Target, U6 snRNA-associated Sm-like protein LSm3: MVDNVDPQQTTNTIEEPLDLFRLSLDEQIYVKMRNDRELRGRLHAYDQHLNIILGNVEETIYKSTKRNIPMLFVQGDGVVLVALH

Starting nanobody, numbered sequentially along the chain: QVQLQESGGGLVQAGGSLRLSCAASGRSISNMLMGWFRKAPGKEREFVAAIGASGGRTYYADSVKGRFAFSRDNAKNTVYLQMNSLKPEDTAVYYCVAQPLLRLLRRLSSEPDYWGQGTQVTVSS

Predicted complex (target, then binder):
Amino acid sequence: MVDNVDPQQTTNTIEEPLDLFRLSLDEQIYVKMRNDRELRGRLHAYDQHLNIILGNVEETIYKSTKRNIPMLFVQGDGVVLVALH
Amino acid sequence: QVQLQESGGGLVQAGGSLRLSCAASGRSISNMLMGWFRKAPGKEREFVAAIGASGGRTYYADSVKGRFAFSRDNAKNTVYLQMNSLKPEDTAVYYCVAQPLLRLLRRLSSEPDYWGQGTQVTVSS
């Protein structure tokens, strides 16, 4: 085991880890969940634990089941990735 | 995959201005965070600026705030860094970067996914 220090270095990264989320407020984002759920919605809010609130959400289960959710709290523990959409 | 190509660097006197461009190809940048980093001789790479996917939000390193302005033109698949009131300490190779991911698994994305080749900016006294 060579290196288990902080994953962030200011030389190759955005200065604060949460700046990516701040820059993406009100943008359309994609969230992949651990259980084959995909969420597409507008980033309304986030916190320091990377829990997020999405608005105008389209939820898709991988077999094309879809539903629309006006506002959704997404617990960060269940998230595999978050990307701009 | 996206390829990023910077242009607009050069030699300029202190107090002058330059505008850097970064043209993207292979993929649209309209759904990516974009940024600029710079590397000066004898120093580590440092963050300069970032811009949200729609261009509505920007963030600047303290050393350049008020002097640099970051913009994007998603229709042209290009971003720009307007650099004003340049100082000798702004001398560096400037890299355009793109980042579609905000988070992978339990960690925030810590390094931009895509990097340009860089353009040299030299500010003389």

All structures and binding outcomes described here were computed, and none came from an experiment.

## Design 1

R103Y/E111S, both in the binder's CDR3, gave a better predicted binder than the start and became the current lead. R103 had packed against target F21, L50, V79 and V82. Tyrosine kept those contacts and the backbone hydrogen bond to V82, added V80, and gave up a hydrogen bond to the G76 backbone. An aromatic ring plausibly suited this hydrophobic patch better than a charge. Position 111 went from grazing target N12 to no steady contact, though its contribution was not isolated.

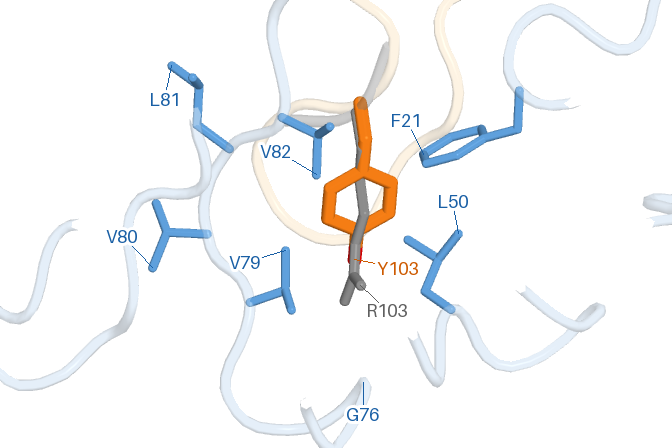
R103Y near target F21, L50, V79, V80 and V82, with the old side chain gray, the new one orange and target residues blue. Each close-up shows one of several predicted models, with close polar atoms joined by dashes; the discussion ignores those that don't recur across predictions.

## Design 2

N31V/L102Y was expected to reduce affinity sharply relative to the current lead, and no reliable complex emerged. In CDR1, N31 had rested on target L84 and H85. In CDR3, L102 had packed against target L20, F21 and V82 while pairing its backbone with V82. Tyrosine may have been too bulky for this spot between helix and strand.

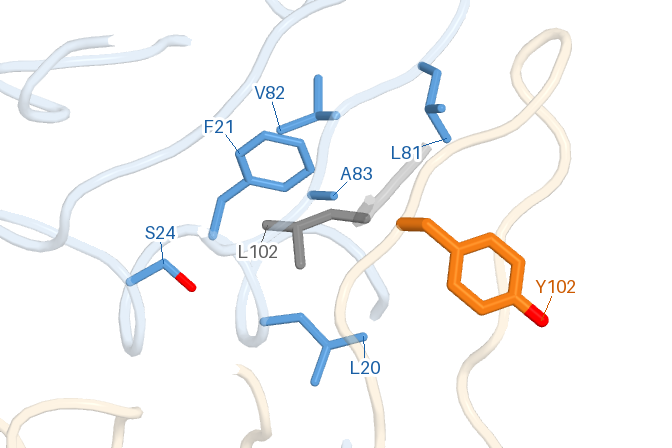
L102Y beside target L20, F21 and V82.

## Design 3

With N31Y/L102D, the modelled interaction got much weaker, and the binder could not be placed with confidence. Aspartate offered a short, charged side chain to the hydrophobic target residues that L102 had covered, probably a costly mismatch. The larger ring at 31, next to target L84 and H85, may also have contributed.

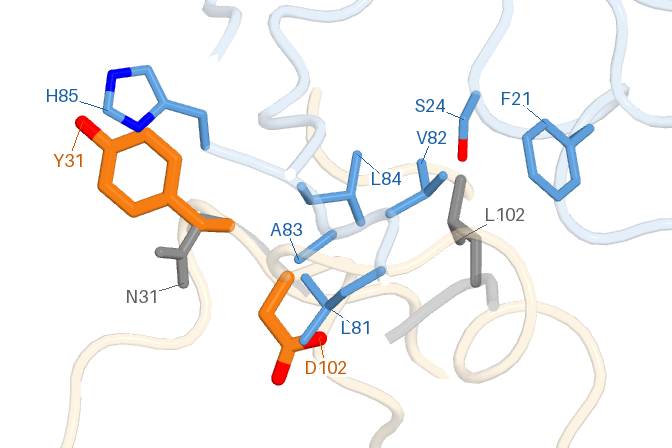
L102D and N31Y laid onto the earlier design's pose, near target F21, V82, L84 and H85.

## Design 4

The CDR1 pair N31G/L33N made a far poorer predicted binder, with no dependable pose. L33 had bridged target L20 and L23 on the helix and L84 on the strand. Polar asparagine was likely a poor partner for these leucines, while glycine removed the side chain that had met target L84 and H85.

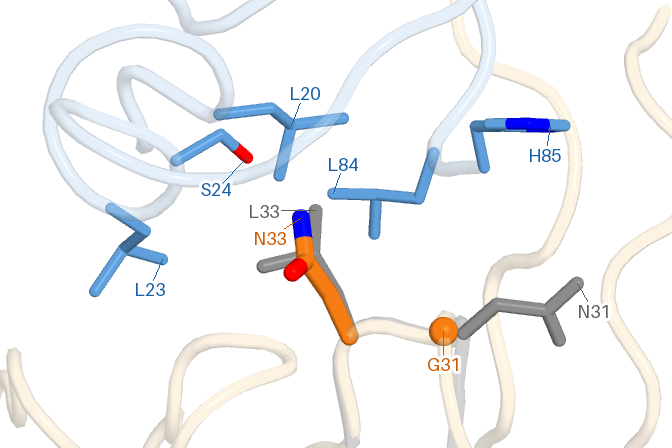
L33N and N31G superimposed on the earlier design's pose, near target L20, L23, L84 and H85.

## Design 5

R57L/Y103D was expected to hurt badly, and the binding mode became uncertain. In CDR2, R57 had packed on target L23 and L25, hydrogen-bonded to the L25 backbone and formed a salt bridge with D26. Leucine could supply neither polar interaction. Aspartate at 103 also replaced the ring on the target's F21 patch with a charge, so either substitution could have been damaging.

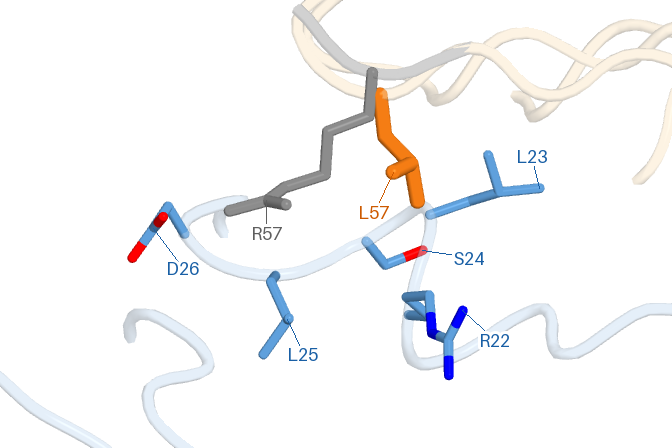
R57L placed on the earlier design's pose, beside target L23, L25 and D26.

## Design 6

Predicted affinity fell steeply with Q99A/L102W, for which no trustworthy pose was found. In CDR3, Q99 had only brushed target L84, so alanine had little direct contact to lose. The likelier problem was tryptophan, which was hydrophobic but much larger than the leucine that had fitted against target L20, F21 and V82.

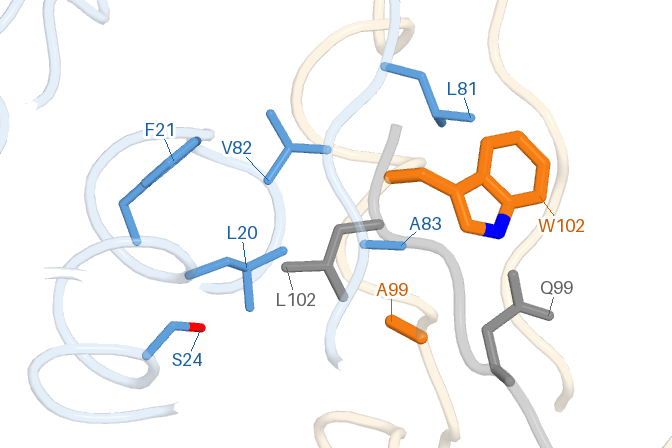
L102W and Q99A, with target L20, F21 and V82 among the residues shown.

## Design 7

L102F/Y103W weakened the modelled interaction greatly and left the complex poorly defined. Both substitutions enlarged side chains that had packed on target F21 and V82, so crowding was a reasonable explanation. Position 102 seemed to need leucine's shape as well as its hydrophobicity, although each replacement there came with a second substitution.

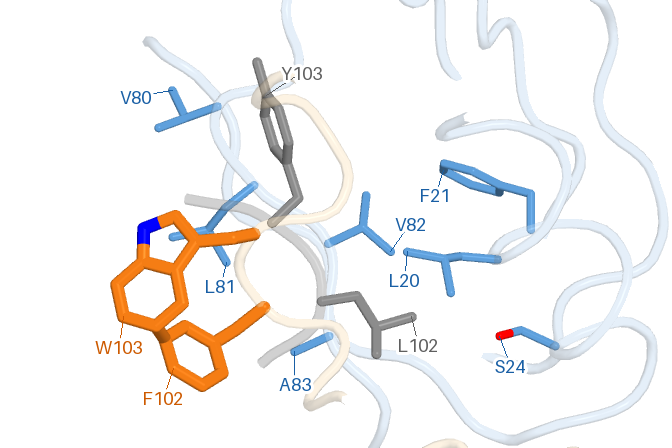
Y103W and L102F near target L20, F21, V80 and V82.

## Design 8

G52D/R57N, both in CDR2, produced a much poorer predicted binder that had no convincing placement. G52 had lain just within reach of target L23 and E27, so aspartate added bulk and negative charge near an acidic residue. Asparagine at 57 could not replace arginine's salt bridge to target D26. Both changes plausibly clashed with the needs of this acidic stretch.

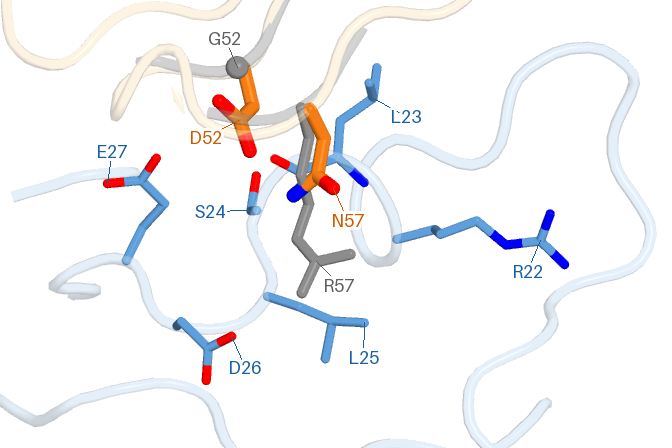
R57N and G52D overlaid on the earlier design's pose, near target L23, L25, D26 and E27.

## Design 9

L33I/L105E was expected to enhance affinity greatly and became the current lead, retaining R103Y/E111S. Isoleucine kept leucine's contacts with target L20, L23 and L84. In CDR3, L105 had held target V80 through a backbone hydrogen bond. Glutamate preserved that bond, packed on V80 and formed a salt bridge with target R34. Binder Q99 and L101 also gained packing on target L20 and A83, respectively. The new charge pair was the most evident explanation, but a better fit of isoleucine could have shared the credit.

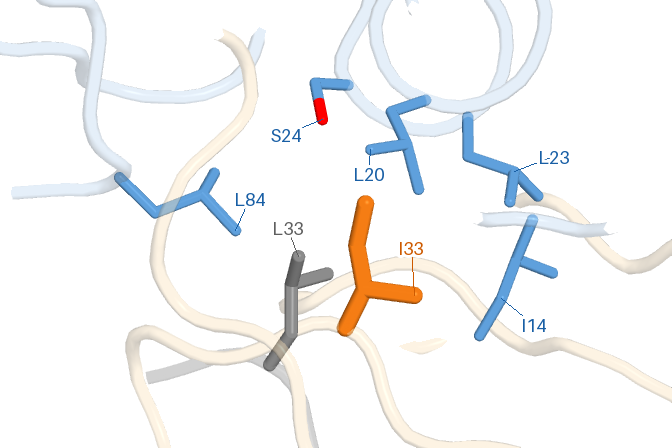
L33I among target I14, L20, L23 and L84.

## Design 10

The CDR2 substitutions I51S/R57K were expected to hurt severely, and they yielded no credible pose. R57 had still been packing on target L23 and L25 and pairing with D26. Lysine kept the charge but had a shorter reach and a different hydrogen-bonding geometry. I51 had scarcely met target L23, so any cost of serine may have come through poorer support of the binder's own loop.

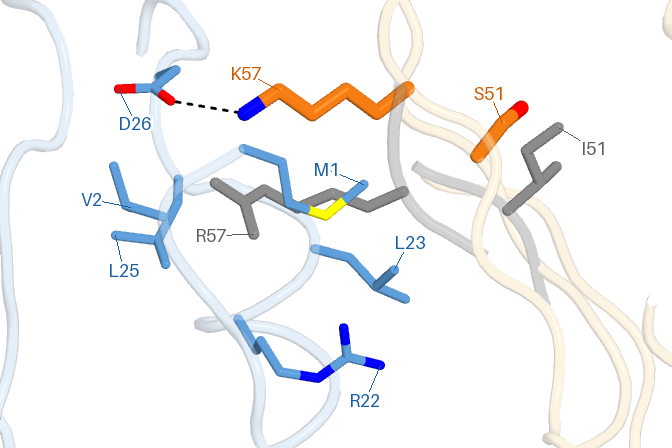
R57K and I51S, with target L23, L25 and D26 among the residues drawn.

## Design 11

The modelled interaction got stronger with Q99I/P100Q in CDR3, and both were carried forward in the current lead. Isoleucine kept Q99's contact with target L20 and reached I14 too, matching nonpolar surface with a nonpolar side chain. Glutamine retained proline's backbone pairing with target L84, added a hydrogen bond to that residue's backbone and packed against it. Binder S110 gained a hydrogen bond to the target E15 backbone. These additions apparently outweighed the lost contacts of binder N31 with L84 and binder L101 with A83.

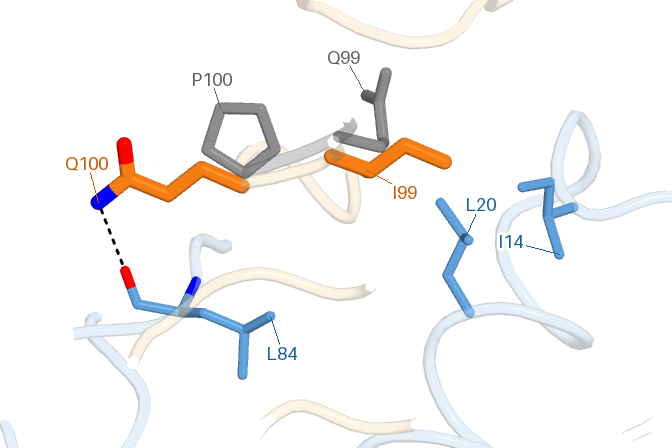
P100Q and Q99I next to target I14, L20 and L84.

## Design 12

R57L/S110K was a poorer predicted binder than the current lead. Leucine kept contact with target L23 but lost L25 and the D26 salt bridge. In CDR3, lysine gave up serine's hydrogen bond to the target E15 backbone and only skimmed N12, T13 and I14. The pose shifted, bringing binder R106 near the like-charged target R34. Because R57L still allowed a defined complex here, Y103D may have driven much of the drop in design 5, though the leads differed.

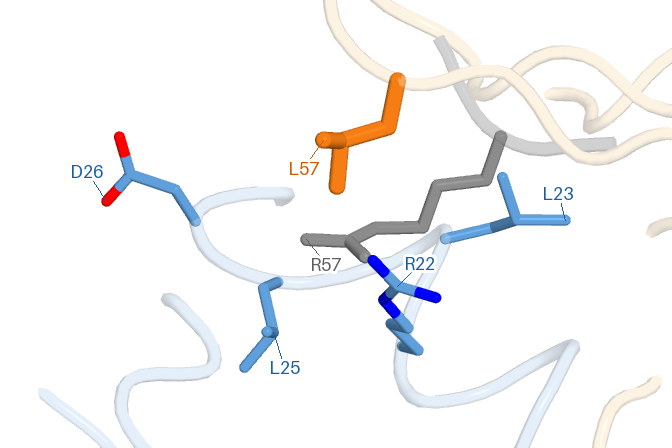
R57L beside target L23, L25 and D26.

## Design 13

N31T/S54N was expected to reduce affinity. Threonine packed on target H85 as N31 had. In CDR2, asparagine kept both the backbone and side-chain hydrogen bonding of S54 to target E27 and added packing there. The only contact lost was elsewhere, between binder S110 and the target E15 backbone, so the local contacts did not explain the result.

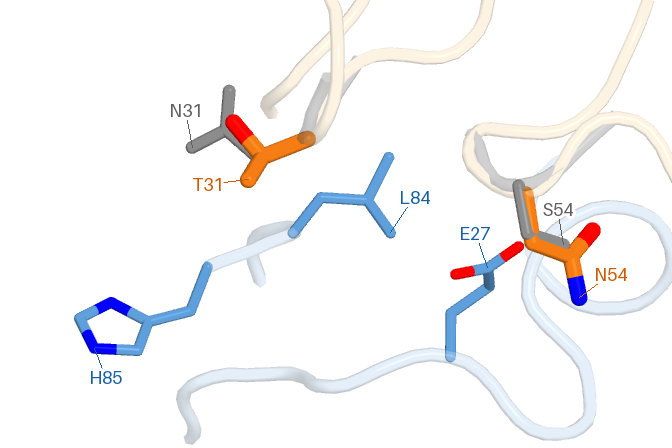
S54N and N31T near target E27, L84 and H85.

## Design 14

A53P/L104K weakened the modelled interaction. In CDR2, proline packed on target E27 and L84, which alanine had hardly reached. In CDR3, lysine still lay against target L81 but brought a positive charge to that nonpolar contact. Binder E105 lost its R34 salt bridge and V80 packing, and binder R106 moved near target R34. These changes probably cost more than was gained by proline or by new packing of binder L108 on target P17 and L50.

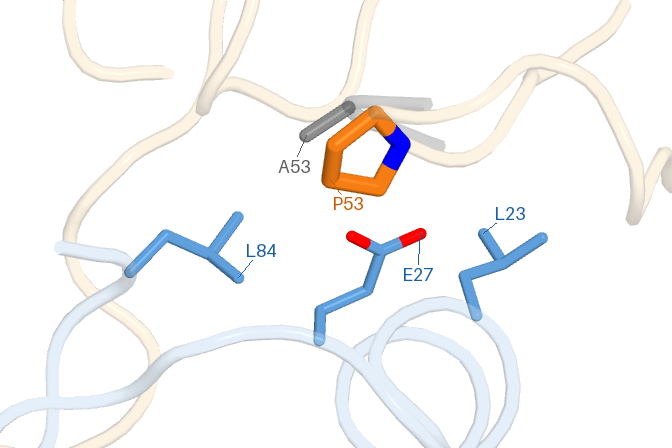
A53P near target L23, E27 and L84.

## Design 15

G56R/L104K was expected to hurt binding. G56 in CDR2 had made no steady contact, whereas arginine packed on target D26 and hydrogen-bonded to its backbone, but approached the positive target R42. Lysine again stayed on target L81. The pose shifted, and binder Q100 lost its backbone pairing with target L84. The decline in both L104K designs suggested that leucine suited 104 better, though neither tested it alone.

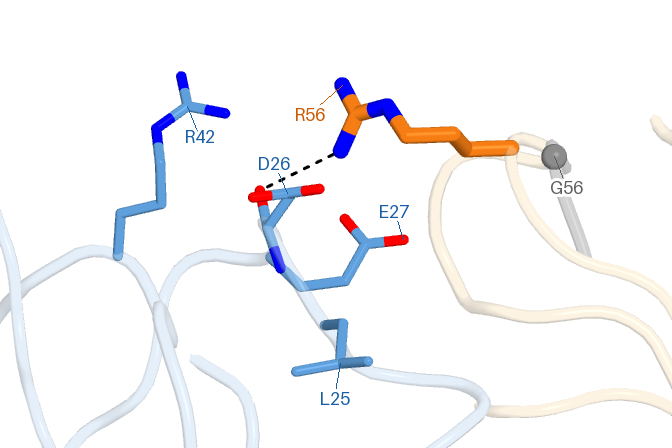
G56R near target L25, D26, E27 and R42.

## Design 16

R57A/L101F made a poorer predicted binder. Alanine lost the packing on target L25 and the D26 salt bridge, keeping only a glancing contact with L23. In CDR3, phenylalanine extended L101's packing from target L81 to A83. However, the pose shifted, and binder Q100 lost its packing on target L84, L102 its packing on A83, and S110 its hydrogen bond to E15. The larger ring apparently could not offset these losses.

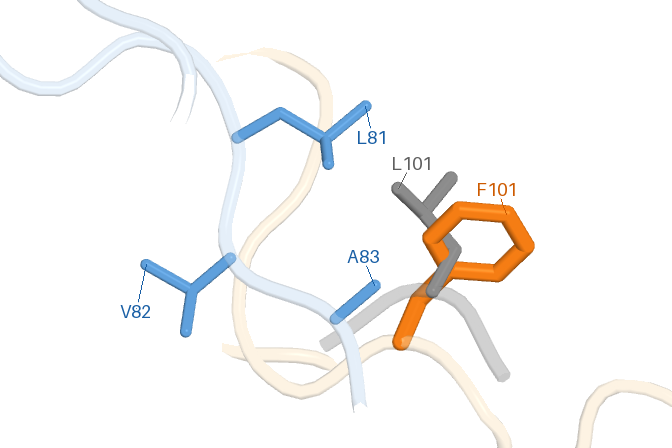
L101F against target L81, V82 and A83.

## What the predictions favor

Design 11 was the best overall, a far better predicted binder than the start, with a confidently modelled interface. It carried L33I/Q99I/P100Q/R103Y/L105E/E111S.

Final sequence: QVQLQESGGGLVQAGGSLRLSCAASGRSISNMIMGWFRKAPGKEREFVAAIGASGGRTYYADSVKGRFAFSRDNAKNTVYLQMNSLKPEDTAVYYCVAIQLLYLERRLSSSPDYWGQGTQVTVSS

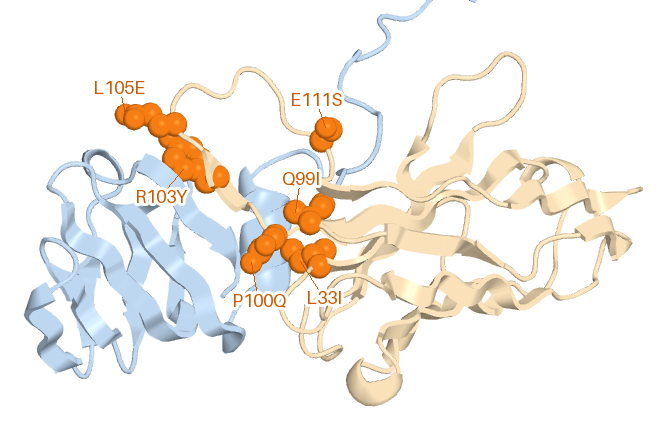
The final complex, with the target pale blue, the binder pale orange and side chains that differ from the start as orange spheres.

The predictions favored a CDR3 that paired with the target strand, using the backbones of binder Q100, L102, Y103 and E105 to hold target L84, V82 and V80. Around that pairing, they favored nonpolar side chains of moderate size: L102 against target L20, F21 and V82, I33 against L20, L23 and L84, I99 against I14 and L20, and L104 against L81. Tyrosine at 103 suited the patch formed by target F21, L50 and V79.

At the edges, the preferred designs matched charges and hydrogen bonds, with binder E105 facing target R34, R57 facing D26, S54 bonding to E27, and S110 to the E15 backbone. Every design that replaced L102 or R57 was predicted to bind less well, even with phenylalanine at 102 or lysine at 57. Since all substitutions came in pairs, these preferences remained inferences. The predictions argued for avoiding aromatic bulk at 102, aspartate at 102 or 103, a polar residue at 33, lysine at 104, and positive charge near target R34 or R42.